# Reading the interface of a minibinder for a bacterial nuclease

The starting design is a 64-residue minibinder with four strands and a helix, set against a putative bacterial pre-16S rRNA nuclease.

Target: MSSGFTAPPGASTSELEALPPIERLRALGIDPGTKRIGVAVGAAGVATPLTTVHRTNDVPGDFRKLAALVEEYEVDVVVVGLPISLDGQRRKAANRALSEVELLSRLLSVPVTTYDERLTTVTAERSLEHMTLTGPKRRAVVDKVAASVILQGWLDGRAMVDTVADLDAQLQGGTPHPGGEQ

Starting binder: HRQTLEQEVDGVIFSLVWEDGLAIGTLYDKKTGQENTIYMKSDAPTIREVAREMLRTFRRVFPR

Here is the predicted structure of the unmutated complex.
Amino acid sequence: MSSGFTAPPGASTSELEALPPIERLRALGIDPGTKRIGVAVGAAGVATPLTTVHRTNDVPGDFRKLAALVEEYEVDVVVVGLPISLDGQRRKAANRALSEVELLSRLLSVPVTTYDERLTTVTAERSLEHMTLTGPKRRAVVDKVAASVILQGWLDGRAMVDTVADLDAQLQGGTPHPGGEQ
Amino acid sequence: HRQTLEQEVDGVIFSLVWEDGLAIGTLYDKKTGQENTIYMKSDAPTIREVAREMLRTFRRVFPR
């Protein structure tokens, strides 16, 4: 590729070079349960359980704890598991989850994406079969392990969208002739 | 207020909703049914510039 890429007016080469290299992507995985928020961190393609945030009546305050983790671990993207239920409960649960994702997105300094958590619950329980934890301690561990399974699933199954460059080019070339009133 | 943009290449639909500084972008592959959505803040001056920023974010978050 030649150095013929031209930044838009107002953008500089240093701004483009400030983007993190793709192989250094760091991610935070969130399992937003009703009582607890499981948290995992991902680096170099590997997700690891991190912590559990106990929900309070102060949802923005709970999310600021997540924002602090984003800053501490230099996270580039947050992956939020979507809770799933059938029929009408699915729609209401999805609406609440998406409202929380929107709130979290406004509080965070990094992009937020979602992941279908239906694929994760059985795997978390299987990961814990060899542990001797019981009761509340087991539940806290299950939540952050579930978050790591969500995040690992996302890391492993990320869709490679080969057409993103073509979509971007279409936005640039959609009106290549200014006098065309397009 | 609320602005939207949609375009399609090779069966992949890019949909963007931009409102109050929050951009919500979705890539949907009609062949596989896979969908990826990113929420991000943007202070770009136009929806076309927000869309380009969103597509660069997709490239960073979903590498080849």
């Amino acid at each position: 590729m030649s150095s013929g890429f031209t930044a838009p007016p107002g953008a500089s080469t240093s701004e483009l070079e400030a983007l993190p290299p793709i192989e250094r992507l760091r991610a935070l995985g969130i399992d937003p349960g009703t009582k607890r928020i499981g948290v995992a961190v991902g680096a170099a393609g590997v997700a690891t359980p991190l912590t559990t945030v106990h929900r309070t009546n102060d949802v923005p305050g709970d999310f600021r704890k997540l924002a602090a983790l984003v800053e501490e671990y230099e996270v580039d993207v947050v992956v939020v598991g979507l809770p799933i239920s059938l029929d009408g409960q699915r729609r209401k649960a999805a609406n609440r989850a998406l409202s929380e994702v929107e709130l979290l997105s406004r509080l965070l300094s990094v992009p937020v994406t979602t992941y279908d958590e239906r694929l994760t619950t059985v795997t978390a329980e299987r990961s814990l079969e060899h542990m001797t934890l019981t009761g509340p301690k087991r539940r806290a561990v299950v939540d952050k392990v579930a978050a790591s399974v969500i995040l690992q699933g996302w890391l492993d199954g990320r869709a490679m969208v080969d057409t993103v460059a073509d979509l971007d080019a279409q936005l640039q070339g959609g009106t290549p002739h200014p006098g065309g009133e397009q | 207020h609320r602005q939207t943009l949609e375009q399609e290449v090779d069966g992949v639909i890019f949909s963007l909703v931009w409102e109050d500084g929050l951009a919500i972008g979705t890539l949907y592959d009609k062949k596989t049914g896979q969908e990826n959505t990113i929420y991000m803040k943007s202070d770009a001056p136009t929806i076309r510039e927000v869309a380009r920023e969103m597509l660069r974010t997709f490239r960073r978050v979903f590498p080849r």

The binder's fourth strand hydrogen-bonds to the target's strand at V112 and T113. Its first two strands and its helix meet the target helix carrying V164, L167 and L171, while its C-terminal end lies by the target's W154 and R158.

Nothing here is measured: all structures and effects on binding are computed. Each mutant is built from, and compared with, the running best, initially the starting design.

## 1. What does Y39→I do?

In the binder's fourth strand, Y39 rests against the target's V101 and S105 and pairs backbones with its V112. The change is predicted to diminish binding sharply, and it is dropped. No reliable pose emerges, but a shorter, branched side chain may fail to cover the helix surface that the ring reaches.

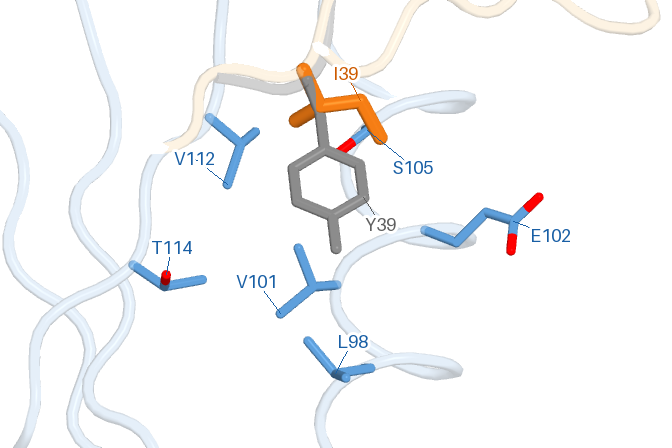
Y39→I (old side chain gray, new orange) is overlaid on the earlier pose near target residues V101, S105 and V112 (blue). In every panel, a dashed line is a polar contact in that particular model; the text counts only contacts that most of the models share.

## 2. How does T37→V fare?

T37, on the same binder strand, makes a hydrogen bond involving backbone with the target's T113. Valine is expected to reduce affinity greatly, so threonine stays. The mutant's placement is uncertain. Since the two residues are similar in shape, the missing hydroxyl is the likely cause.

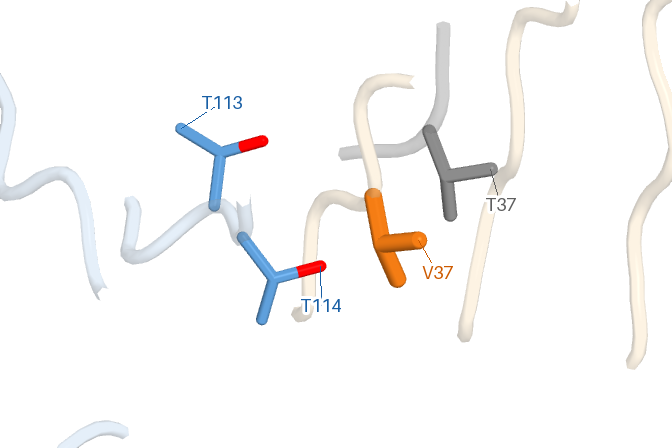
T37→V is shown beside the target's T113 and T114.

## 3. What happens when T37→V joins P63→L?

Besides the threonine facing the target's T113, this mutant replaces P63, a binder tail residue touching the target's I22 and R158. The pair is predicted to diminish binding severely and is discarded. Its pose is unresolved. T37→V alone gives a large predicted loss, so little is learned about the leucine.

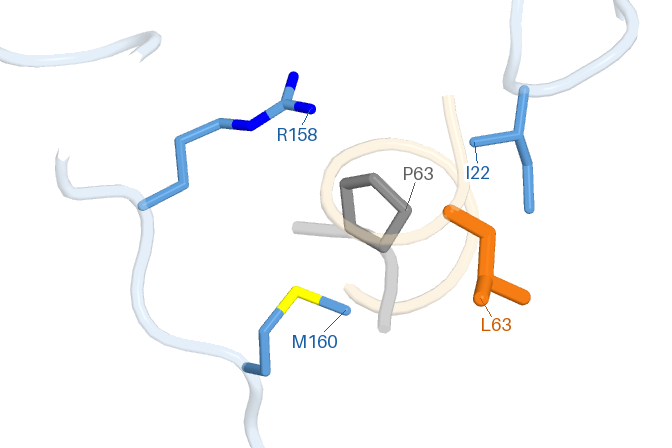
P63→L is overlaid on the earlier pose near the target's I22, R158 and M160.

## 4. What about Q7→L with P63→L?

Q7, in the binder's first strand, lies against the target's Q170 and L171, and P63 against its I22 and R158. Together the changes are expected to reduce affinity steeply, and neither is kept. Both add hydrophobic surface, but without a dependable pose the loss cannot be assigned to either.

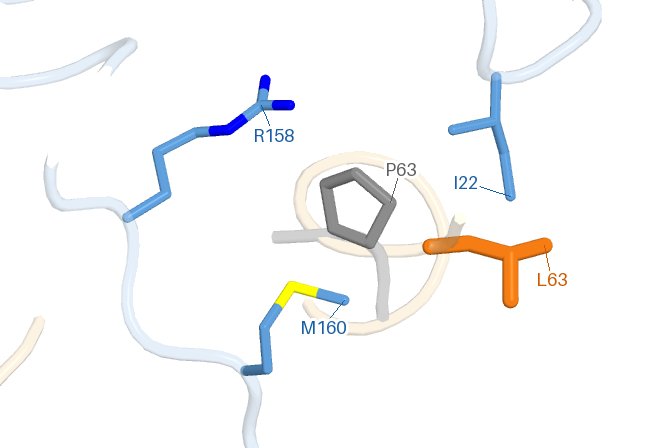
P63→L from this pair appears on the earlier pose with the target's I22, R158 and M160.

## 5. What follows from V9→R?

The binder's V9, also in the first strand, contacts the target's D166 and L167. Arginine is predicted to diminish binding greatly, so valine remains. The modelled placement is unreliable. Although arginine could in principle pair with the aspartate, a long, charged chain may fit poorly against the leucine.

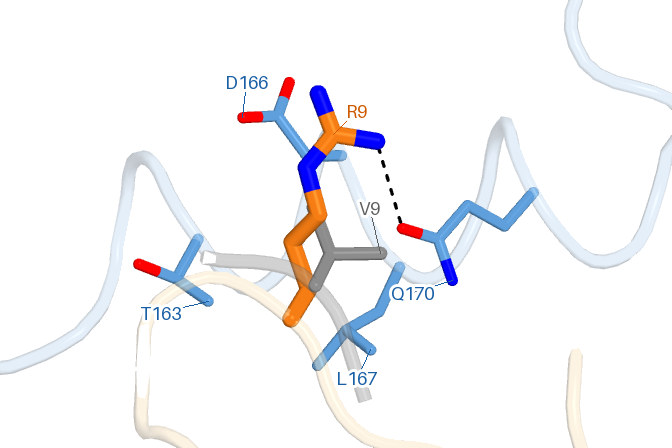
V9→R is shown among the target's T163, D166, L167 and Q170.

## 6. How do E19→K and F62→W fare together?

E19, in the binder's second strand, only grazes the target's R106, while F62 ends the binder's helix against the target's W154 and R158. This mutant is expected to reduce affinity by a wide margin and is set aside. No clear pose is found. Lysine might repel the arginine, or tryptophan might crowd its site; the pairing cannot separate these possibilities.

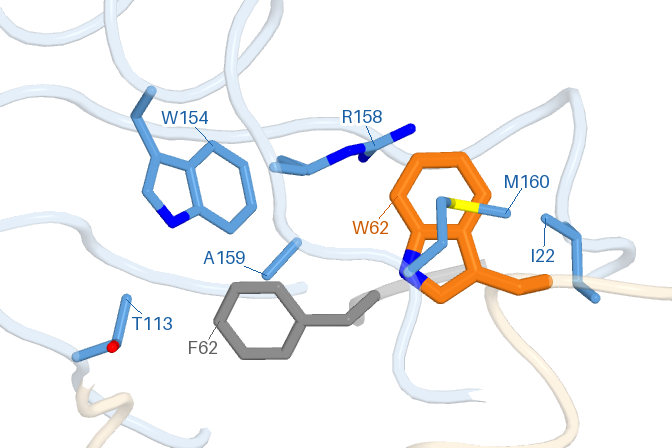
F62→W is overlaid on the earlier pose near the target's W154, R158 and M160.

## 7. What does P63→L do alone?

Here only the binder's proline beside the target's I22 and R158 is replaced. The change is predicted to diminish binding, and the starting design remains the running best. The pose is again uncertain. Proline restricts the backbone, so in this sequence leucine may loosen the tail without gaining enough contact in return.

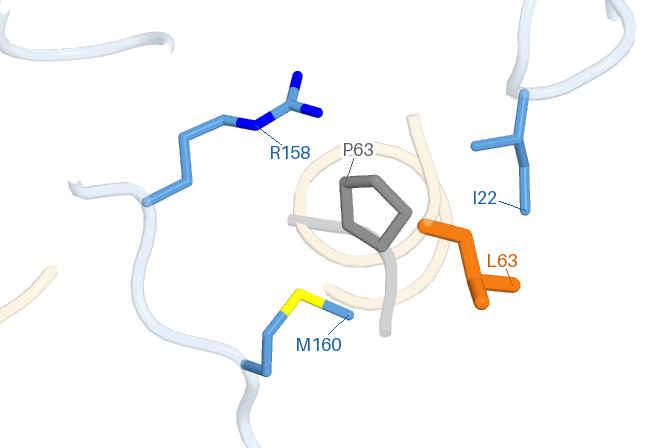
The lone P63→L change is laid on the earlier pose by the target's I22, R158 and M160.

## 8. What is the effect of M40→A?

M40, in the binder's fourth strand, leans on the target's P111. Trimming it is expected to reduce affinity considerably, so methionine stays. There is no trustworthy pose to inspect, but a single methyl group probably cannot reach the proline ring.

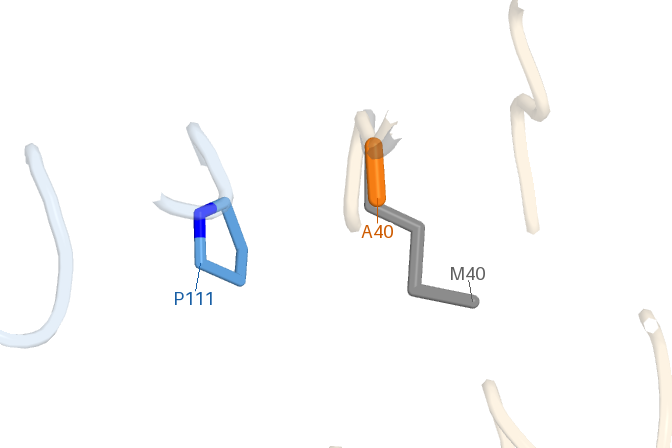
M40→A is overlaid on the earlier pose next to the target's P111.

## 9. What comes of V61→I with P63→L?

V61, late in the binder's helix, nestles against the target's V77 and W154 and hydrogen-bonds through backbone to its R158. P63 touches the target's I22 and R158. The combination is predicted to diminish binding and is not carried forward.

The binder shifts: I61 has no consistent partner, and L63 meets the target's L16, E17 and V161. The binder's R59 gains a salt bridge to the target's E17, but its D20 and L22 lose hold of the target's R106. The new contacts apparently fail to repay those lost.

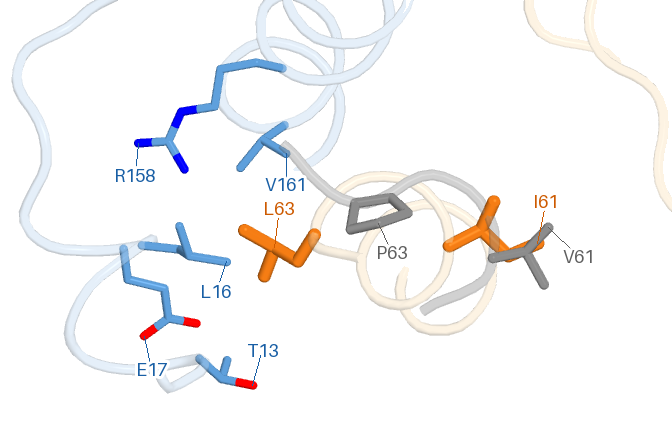
P63→L and V61→I are shown with the old binder laid onto the new pose, near the target's L16, E17, R158 and V161.

## 10. How does P63→D compare?

This change puts a negative charge where the binder's proline contacts the target's I22 and R158. It is expected to reduce affinity, so proline stays. With the pose in doubt, there is no evidence of a salt bridge to the arginine. As with leucine, losing proline's stiffness may be a cost.

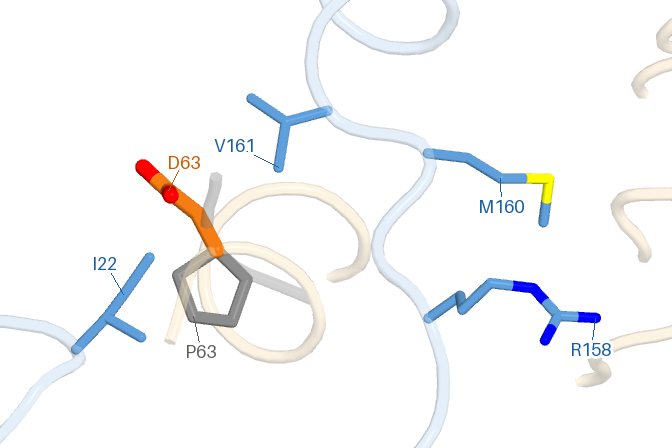
P63→D is shown near the target's I22, R158 and M160.

## 11. What does V61→I do alone?

The binder's valine against the target's V77 and W154, hydrogen-bonded to its R158, grows by one carbon. This is predicted to boost binding greatly, and the mutant becomes the running best.

I61 keeps the same partners, and probably fills the hydrophobic space more snugly. The binder's F62 gains a backbone hydrogen bond with the target's M160, and its V9 reaches the target's T163, although its R60 leaves the target's P20.

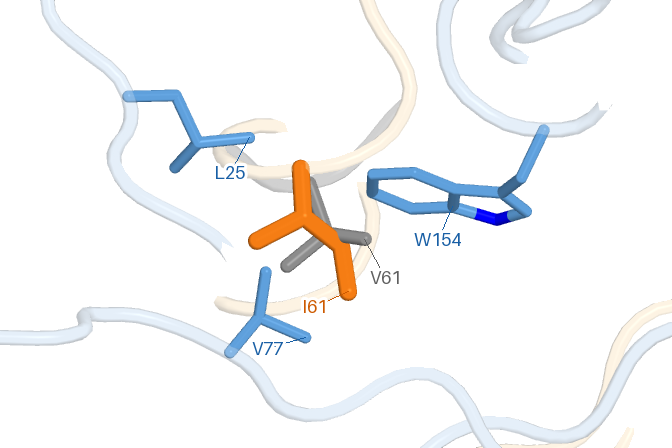
V61→I is shown with the target's L25, V77 and W154.

## 12. What happens with Y39→I and L55→V?

With I61 in place, the binder's Y39 still covers the target's V101 and S105, and its helix residue L55 sits against the target's V164, L167 and D168. Shrinking both is expected to reduce affinity drastically, and the pair is rejected. No convincing pose results. The outcome echoes the first mutant, so the effect of L55→V itself stays unknown.

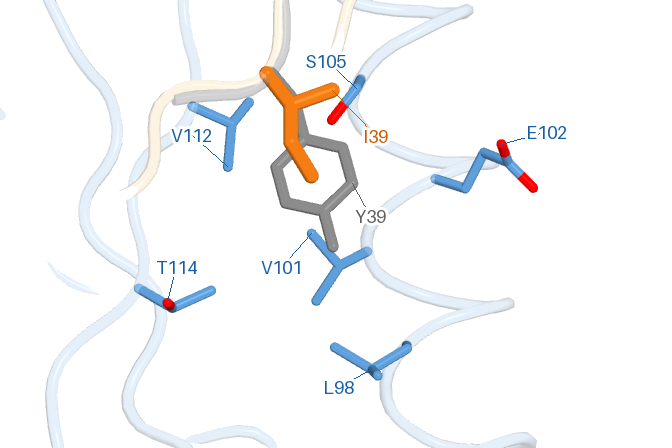
Y39→I is overlaid on the earlier pose by the target's V101, E102, S105 and V112.

## 13. How do L27→F and I61→A fare?

L27, in the binder's third strand, just brushes the target's V164 and L167, while I61 occupies the site by its V77 and W154. The mutant is predicted to diminish binding heavily, so both residues stay. Its placement is unsettled. Alanine would plausibly leave a gap where isoleucine fits, though the bulkier phenylalanine may also contribute.

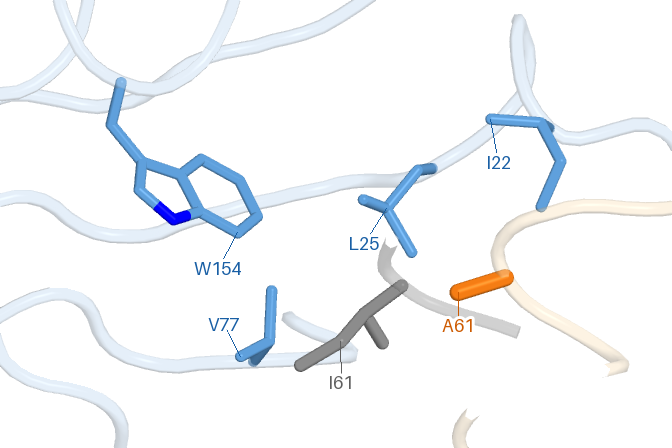
I61→A appears on the earlier pose among the target's I22, L25, V77 and W154.

## 14. What do Q7→L and P63→L do alongside I61?

In the running best, the binder's Q7 touches the target's L167 and L171 and hydrogen-bonds to its Q170. P63 contacts the target's I22 and R158 and pairs backbones with its M160. This time the pair is expected to enhance affinity, and it joins I61 in the new running best.

L7 contacts only the target's L171. L63 lies against the target's P21 and M160 and hydrogen-bonds through backbone to its R158. The binder's R64 gains hydrogen bonds to the backbone of the target's D156 and R158, while its R60 loses a salt bridge to the target's D76.

Perhaps I61 anchors the tail well enough for it to rearrange usefully. Yet mutant 9, which lacks only L7, shifts and is predicted to diminish binding. The changes seem interdependent, and the contacts do not fully explain why.

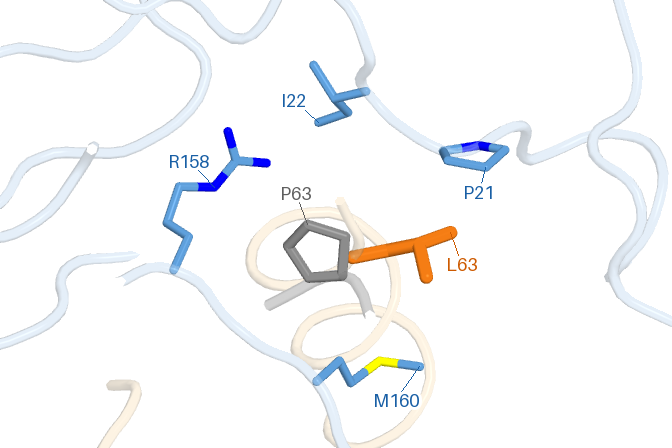
P63→L is shown with the target's P21, I22, R158 and M160.

## 15. What is the effect of I47→W?

I47, in the binder's helix, makes no lasting contact with the target. Tryptophan is predicted to diminish binding substantially and is not kept. The pose is indeterminate, and target contacts offer no explanation; the large ring may disturb the binder's own packing.

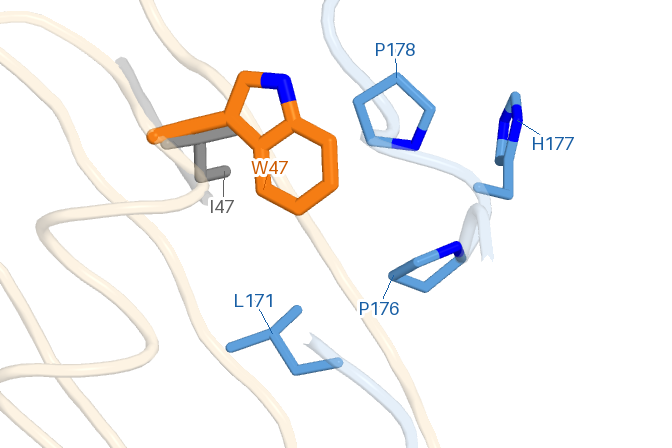
I47→W is overlaid on the earlier pose near the target's L171, P176, H177 and P178.

## 16. What comes of E6→N with R52→L?

E6, in the binder's first strand, has no regular target partner. Its helix residue R52 forms a salt bridge with the target's D168 and lies along its L171 and Q172. The pair is expected to reduce affinity markedly and is dropped. No firm pose is obtained. Losing the salt bridge is the likelier cause, though neither change is tried alone.

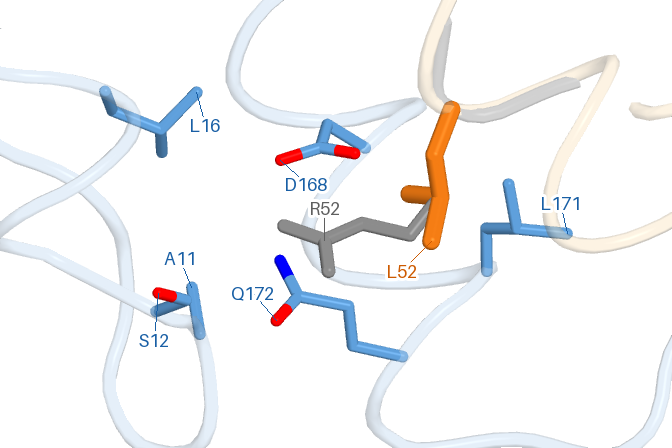
R52→L is overlaid on the earlier pose beside the target's D168, L171 and Q172.

## What this target wants from a binder

The best design overall is mutant 14, carrying Q7→L, V61→I and P63→L. It has a confidently modelled interface and is predicted to boost binding greatly over the start.

Final binder: HRQTLELEVDGVIFSLVWEDGLAIGTLYDKKTGQENTIYMKSDAPTIREVAREMLRTFRRIFLR

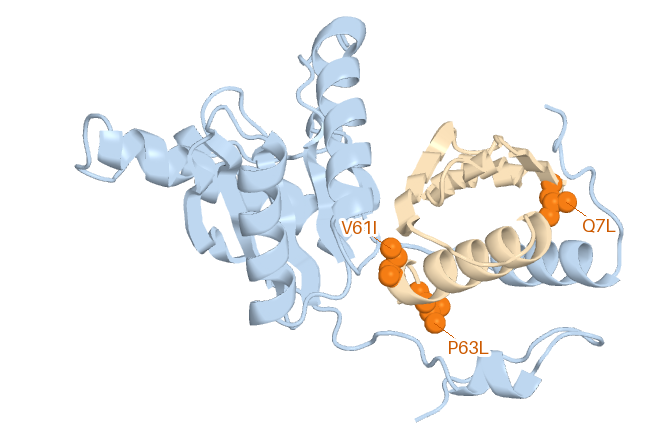
The final complex shows the target in pale blue, the binder in pale orange and the changed side chains as orange spheres.

The predictions favor isoleucine at binder position 61, facing the target's V77. Along the fourth strand they favor threonine at 37 by the target's T113, tyrosine at 39 over its V101, and a long nonpolar side chain at 40 against its P111. The target helix bearing L167 and L171 suits a compact hydrophobic residue at binder position 9. The binder's R52, L55 and F62 also carry contacts and look worth keeping, though they are changed only in pairs.

Leucines at binder positions 7 and 63 are favored only together and with I61. The predictions argue against trimming binder positions 39 or 40, removing the hydroxyl at 37, and placing arginine at 9, aspartate at 63 or tryptophan at 47.